The surface covered by the binder is a largely helical face of a VapC family toxin from a Rhizobium type II toxin-antitoxin system, where nonpolar side chains lie among charged and polar ones. The binder was a helical minibinder of 72 residues. All structures were predicted, and the binding outcomes were computed from their interfaces, not measured.

Target sequence: MYLLDTNVLSEFRRLTLRRGSKSVQAWAESVSSKSLYLSSITIFEIEVGIQSLEAKDPTGAENIRQWLQNHVLREFGPRILPFDVEEALVCARLSADRTRPFRDMQIAATAMHAGFSLVTRNIKDFEGLPVPLLNPFDISI

Starting binder sequence: SEKEKIEKRIKELEKRLKELEEIYKEVKKKLEEALKKGGENASEQFLSMAAENLEFNMMNIEKQIKELKEKQ

This is the structural model for those sequences.
Amino acid sequence: MYLLDTNVLSEFRRLTLRRGSKSVQAWAESVSSKSLYLSSITIFEIEVGIQSLEAKDPTGAENIRQWLQNHVLREFGPRILPFDVEEALVCARLSADRTRPFRDMQIAATAMHAGFSLVTRNIKDFEGLPVPLLNPFDISI
Amino acid sequence: SEKEKIEKRIKELEKRLKELEEIYKEVKKKLEEALKKGGENASEQFLSMAAENLEFNMMNIEKQIKELKEKQ
């Protein structure tokens, strides 16, 4: 079971728009769609991105909003993991040294609490944490 | 003029629609190929999501073009 970070989810969207990584495409072909999970923090990040884009590119913001509302939320549904009390307690333990951004720690804590691998491009941001990591941008295929 | 602004907007939307139609053809081709391989992988699911999203966006652009042409 895999928890995707926000950048990896965005890369899946880019693959369909001719801009994606061949490594991520090959990995996506190798895994079941049912093995992929999202954090509610990722949903928050996407919505913030839509709101910040609205004034600059309303057509682009509407495209992302439609994708979020009608496809991401629908297709992932029960595979969108909450950030609740138990995840917060795990997150607090991981953040004791206060050297990492809280949002990264929230996603990592969600993966750890669920017992999932965290799928991220930025392995270095999570090194030393007791969470399995996978970088689909740099997989030997 | 207002007429020139409407004509410019229609032209922008028609260009965007044509761009999306090209992407849609490629996505449908990739989806068909993925389904021949048995489907149910993450790539197939995201291709299916992308195809539906493109259909929705193209329909909305077509609707906007129709509405603007009615103002001319």
């Amino acid at each position: 079971m895999y928890l995707l970070d926000t950048n990896v989810l965005s890369e899946f969207r880019r693959l369909t728009l001719r801009r994606g990584s061949k490594s991520v495409q090959a990995w996506a072909e190798s895994v079941s769609s049912k093995s992929l999970y999202l954090s509610s923090i990722t949903i928050f990040e996407i919505e913030v991105g839509i709101q910040s884009l609205e004034a600059k590119d309303p057509t682009g913001a509407e495209n992302i909003r439609q994708w979020l509302q009608n496809h991401v939320l629908r297709e992932f549904g029960p595979r969108i993991l909450p950030f609740d009390v138990e995840e917060a307690l795990v997150c607090a333990r991981l953040s004791a040294d206060r050297t990492r951004p809280f949002r990264d720690m929230q996603i990592a804590a969600t993966a750890m609490h669920a017992g999932f691998s965290l799928v991220t491009r930025n392995i270095k941001d999570f090194e030393g944490l007791p969470v399995p990591l996978l970088n689909p941008f740099d997989i030997s295929i | 003029s207002e007429k020139e602004k409407i004509e410019k907007r229609i032209k922008e939307l028609e260009k965007r629609l044509k761009e999306l139609e090209e992407i849609y053809k490629e996505v449908k081709k990739k989806l068909e190929e993925a389904l021949k391989k048995g489907g149910e992988n993450a790539s197939e699911q995201f291709l299916s999501m992308a195809a539906e999203n493109l259909e929705f966006n193209m329909m909305n652009i077509e609707k906007q073009i129709k509405e603007l042409k009615e103002k001319q």

Each mutant was made from the best design so far and compared with it. Edits always refer to binder residues.

Relative to the starting design, F56S in helix 2 did not appreciably alter the predicted association with the target. It exchanged an aromatic ring for a small hydroxyl side chain, but neither design could be placed reliably on the target, so the comparison said little about this position. The edit was not kept.

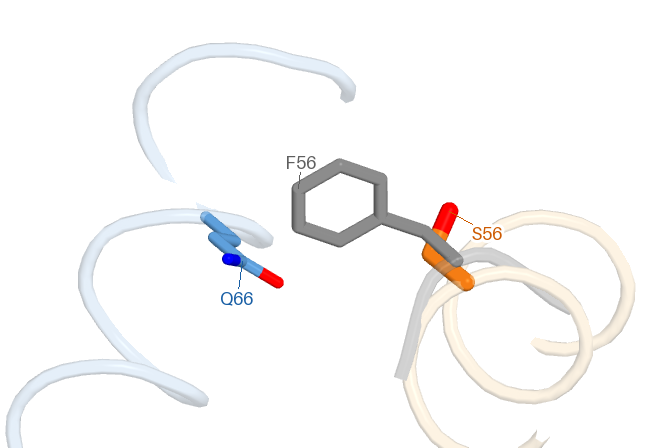
F56S near target Q66, with the old side chain in gray, the new one in orange and target residues in blue. Here and below, any dashes link polar atoms that lie close in one sampled model; the description keeps to bonds found in a majority of the models.

M49Y in helix 2 rendered the binder less sticky toward the target in the prediction. A flexible thioether gave way to a rigid phenol. With the binding mode still uncertain, no contact could explain the decline, and M49 stayed.

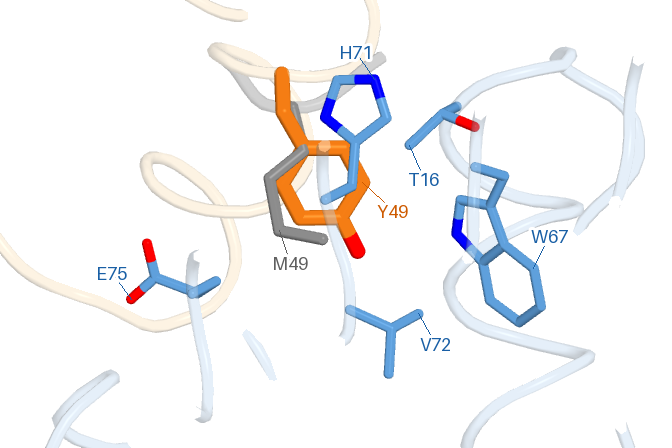
M49Y with target T16, W67, H71, V72 and E75.

With M49I, predicted binding went down. Isoleucine is nonpolar like methionine but branches next to the backbone, so shape may matter here, although there was again no dependable interface to inspect. The starting design remained the best so far.

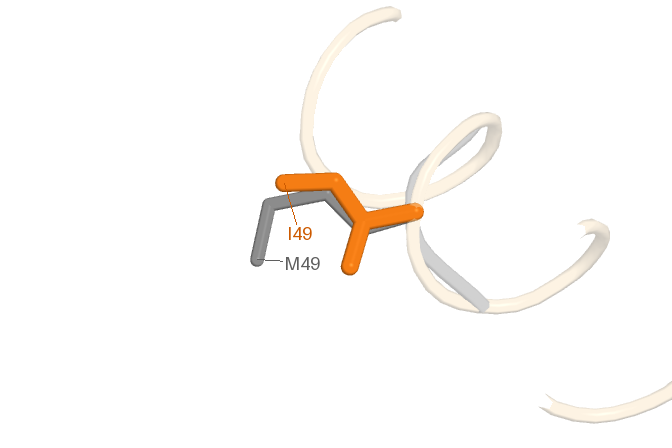
M49I, with the old binder laid onto the new pose and no target residue close enough to draw.

Q45M in helix 2 greatly strengthened the predicted association and was carried forward. The previously unsettled binder now had a defined position, with M45 resting against target S33, E75 and F76. Replacing a polar amide with a nonpolar chain of similar length probably supplied a hydrophobic anchor beside the F76 ring.

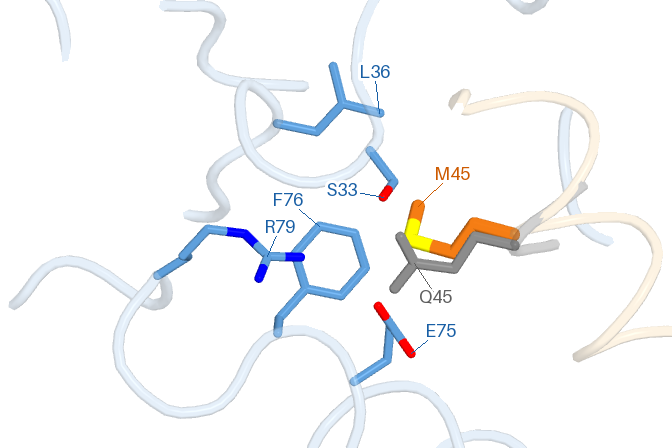
Q45M with target S33, L36, E75, F76 and R79.

V27N in helix 1, N41T in the loop and N57M in helix 2 together made the modelled binder stickier, and all were kept. Binder M57 packed against target N63, which N57 had only grazed. Position 27 went the other way, from packing against target T16 to brushing it, while position 41 stayed against target E29. Binder N53 switched its hydrogen bond from target N63 to R13, and binder F56 gained contact with N63. This mutant alone could not apportion the credit.

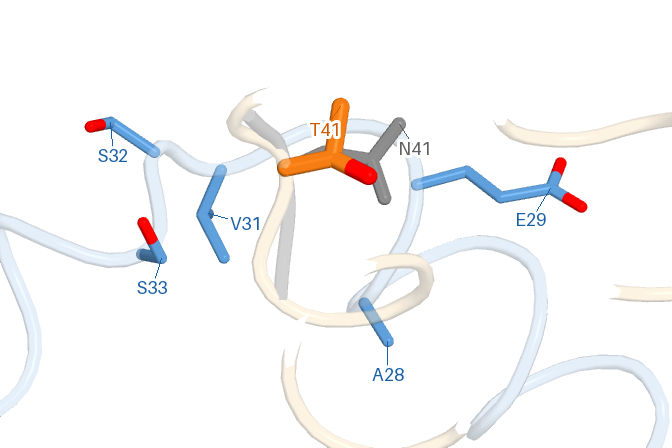
N41T with target A28, E29, V31, S32 and S33.

N60K in helix 2 brought predicted binding down and was discarded. Binder N60 had lightly touched target E62 and N63, whereas K60 formed a salt bridge with E62. However, binder N53 lost its hydrogen bond to target R13, and binder F56 left target N63. An exposed ion pair often contributes little, and this one apparently did not repay the disturbance nearby.

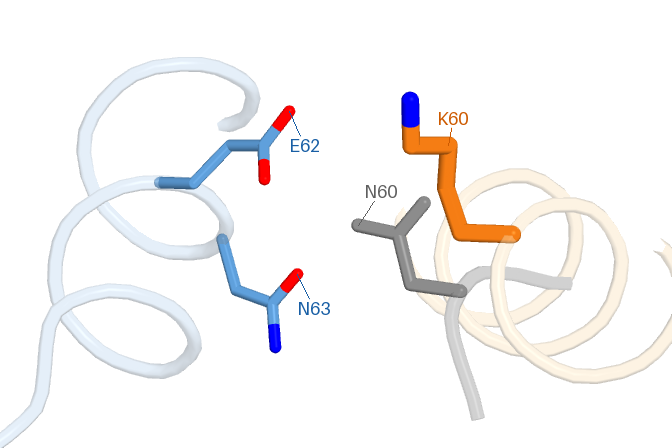
N60K with target E62 and N63.

The helix 2 combination M49I, A50P and F56L greatly weakened the predicted association and was not kept. Binder M49 had lain against target W67, H71, V72 and E75, binder A50 against target T16, and binder F56 against target E62, N63 and Q66. Afterward, the binder had no reliable placement. Proline lacks the backbone NH needed within a helix and may have distorted it, but M49I had already been unfavorable alone, and the effects could not be separated.

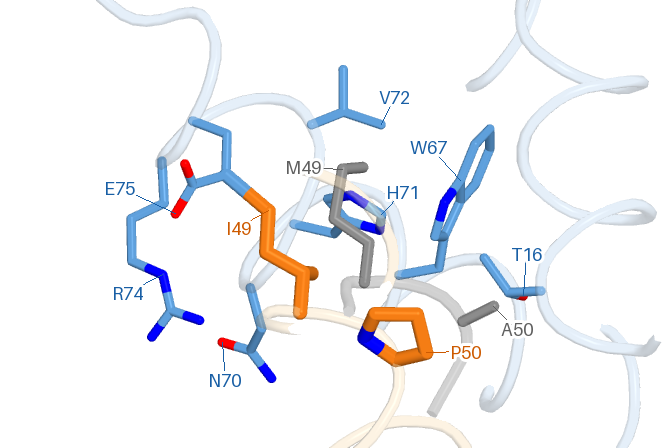
M49I and A50P with target T16, W67, H71, V72 and E75 among the surrounding residues.

S43M, near the start of helix 2, was predicted to make the binder stickier and became part of the best design so far. M43 preserved the serine's backbone hydrogen bond to target A28 and its packing against A28 and E29, while also reaching target L15. On helix 1, binder E22 and E26 gained salt bridges to target R18, and binder I23 packed against that arginine. The longer nonpolar side chain and better engaged helix 1 seemingly outweighed the loss of contact between binder F46 and target L36, and between binder M49 and target W67.

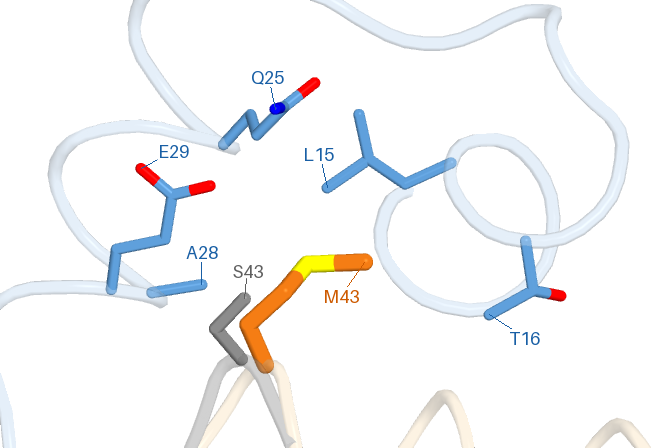
S43M with target L15, T16, Q25, A28 and E29.

With Q64M, late in helix 2, predicted binding was essentially flat, and Q64 stayed. Methionine settled against target T59, which glutamine had scarcely reached. Extra packing against a small polar residue at the edge of the interface appeared to be worth little.

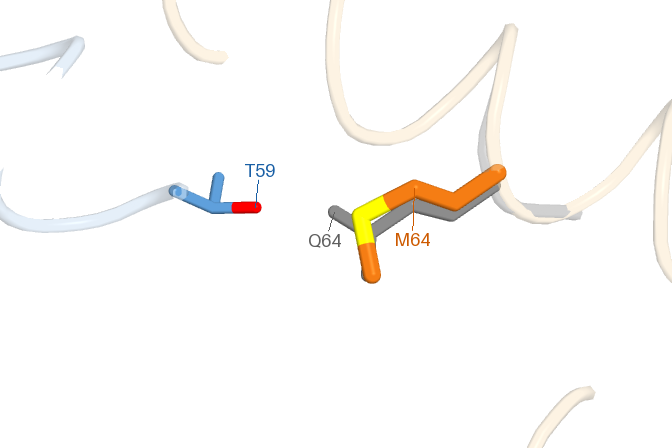
Q64M with target T59.

N27T in helix 1 weakened the computed association and was dropped. By this stage, binder N27 made a hydrogen bond to the backbone of target T16, whereas T27 only skimmed target L15. The salt bridges to target R18 disappeared, as did contact between binder L54 and target L17, although binder M43, F46 and M49 gained packing. The shorter, branched threonine probably could not replace the amide in holding helix 1 to the target.

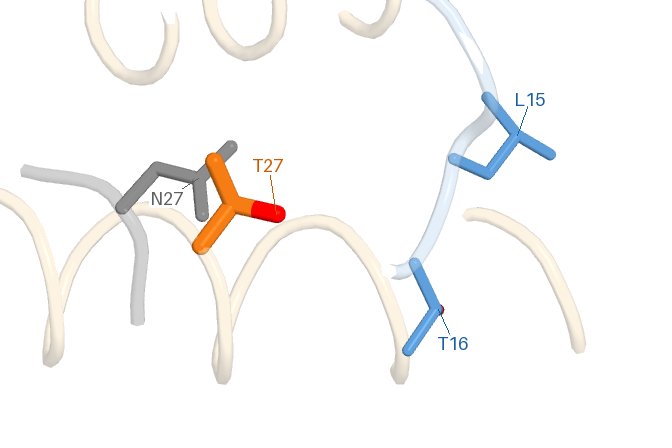
N27T with target L15 and T16.

M57N, which restored the starting residue in helix 2, left the modelled binder far less sticky. Asparagine still touched target N63 but lost methionine's contact with target L17. Binder L54 also parted from L17, and binder N60 lost a hydrogen bond to N63. This reversion isolated one of the earlier combined edits and suggested that nonpolar coverage of L17 was important. M57 was retained.

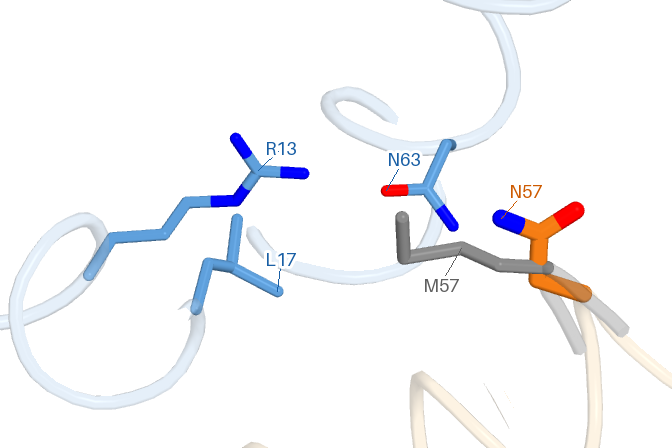
M57N with target R13, L17 and N63.

Predicted binding stayed about level with S48A in helix 2, which was not adopted. Neither residue made a lasting contact with the target, and alanine's greater preference for helices brought no evident benefit.

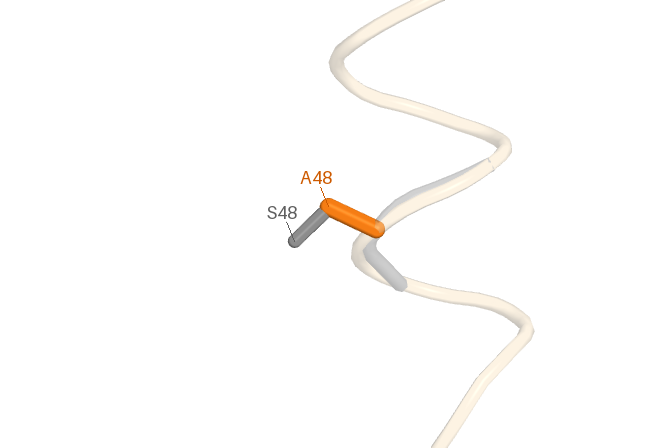
S48A, with no target residue close enough to draw.

L47W, N60K and Q64M, all in helix 2, together weakened the predicted association and were set aside. Binder W47 lay against target L15 and T16, where leucine had only grazed T16. Binder K60 traded packing against target T59 and a hydrogen bond to N63 for packing and a salt bridge with target E62, while position 64 lost its faint contact with T59. Binder M43 and M49 gained packing, but binder L54 and M57 left target L17, and binder F56 left N63. The decline echoed that of N60K alone, though the effect of W47 remained unresolved.

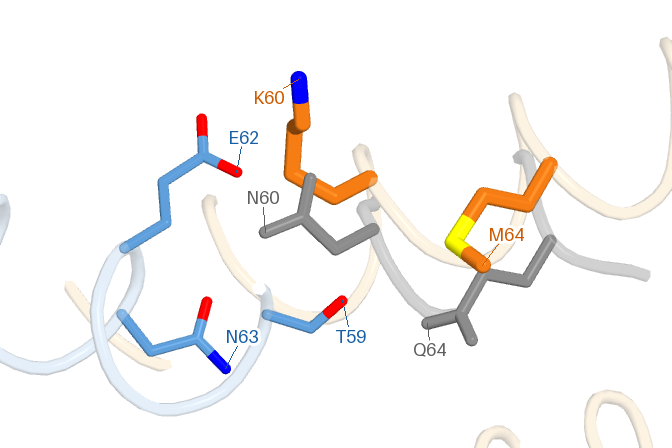
N60K and Q64M with target T59, E62 and N63.

I23H in helix 1 made the binder less sticky in the prediction, so I23 stayed. Isoleucine had packed against target L17 and R18. Histidine kept contact with L17 and added a hydrogen bond to its backbone, but the packing and salt bridges to R18 were lost. Binder M43 shifted from target L15 to Q25, and binder F46 and M49 regained contacts. As with N27T, gains elsewhere seemed insufficient to offset the release of R18.

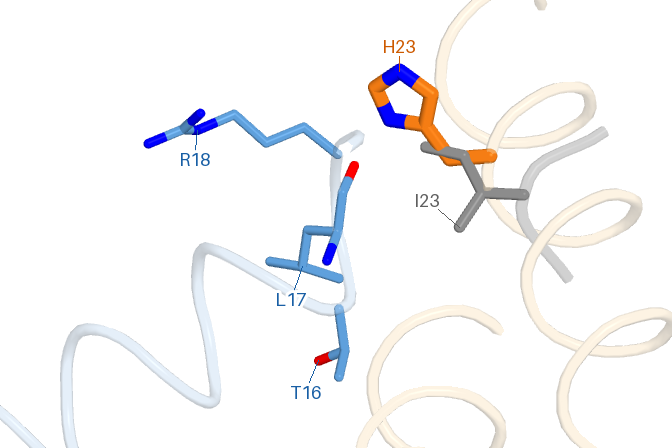
I23H with target T16, L17 and R18.

With A50G in helix 2, computed binding was about flat, and A50 was kept. Removing the methyl group loosened contact with target T16. Binder E22 lost its salt bridge to target R18, and binder N60 its hydrogen bond to target N63. New packing by binder M43 and F46, together with a salt bridge from binder E52 to target R74, may have balanced those losses.

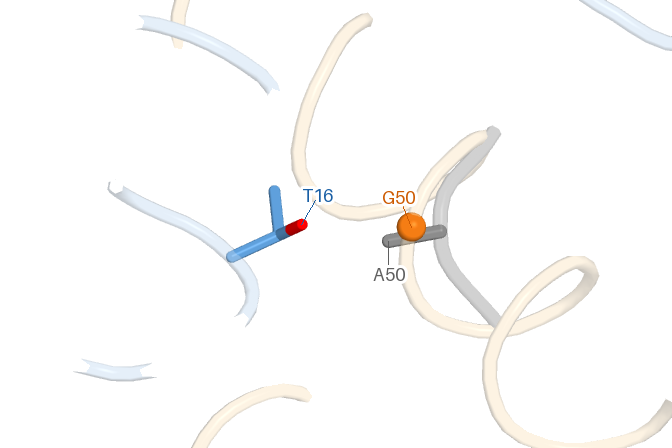
A50G with target T16.

E33K in helix 1 did not noticeably alter the predicted association and was not carried forward. Neither side chain engaged the target consistently, which probably explains why reversing the charge mattered so little.

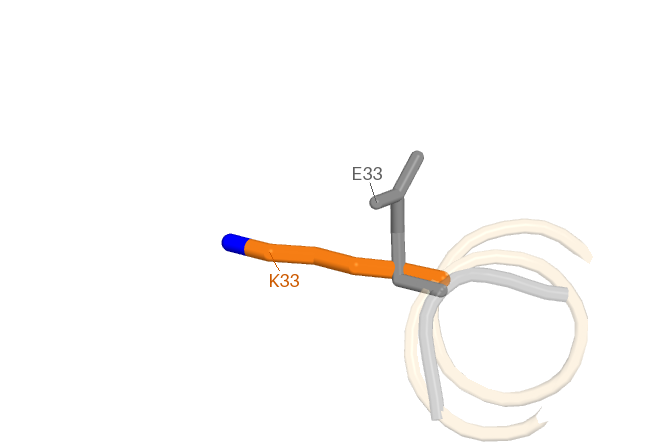
E33K, with no target residue close enough to draw.

The best design overall carried V27N, N41T, S43M, Q45M and N57M. Its interface was modelled with confidence, and it was predicted to bind far better than the starting design.

Final binder sequence: SEKEKIEKRIKELEKRLKELEEIYKENKKKLEEALKKGGETAMEMFLSMAAENLEFMMMNIEKQIKELKEKQ

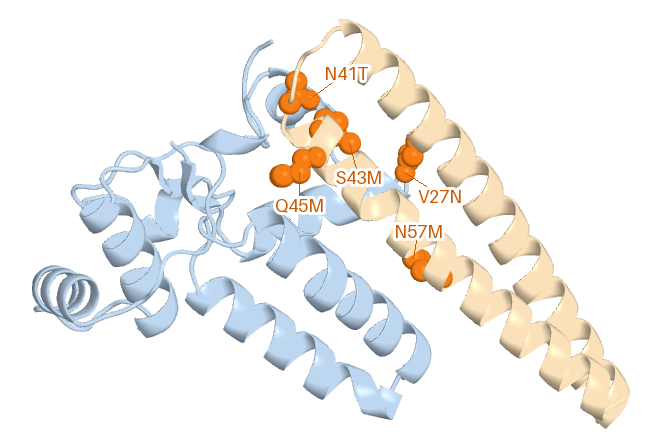
The whole final complex, with the target in pale blue, the binder in pale orange and the side chains that differ from the start as orange spheres.

For this target, the predictions favored a nonpolar face along binder helix 2, with long, flexible side chains at particular sites. The strongest evidence was for M45 beside target F76 and M57 against target L17, followed by M43 reaching target L15. Between them, binder F46 met target L9, F12 and F76, and binder N53 made hydrogen bonds to target R13, Q66 and the N63 backbone, though neither position was varied. Binder M49, against target H71, V72 and E75, had been preferred to tyrosine or isoleucine in the starting design.

Around this core, the predictions favored amides at binder positions 27 and 60, hydrogen-bonded respectively to the backbone of target T16 and to target N63. They also favored a nonpolar residue at binder position 23, with acidic neighbors at 22 and 26, to hold target R18. Changes to avoid were polar amides at 45 or 57, lysine at 60, threonine at 27, histidine at 23 and probably proline within helix 2, while the edits tried at 33, 48 and 64 offered little. A new salt bridge or hydrogen bond did not ensure better predicted binding when neighboring contacts were lost in exchange.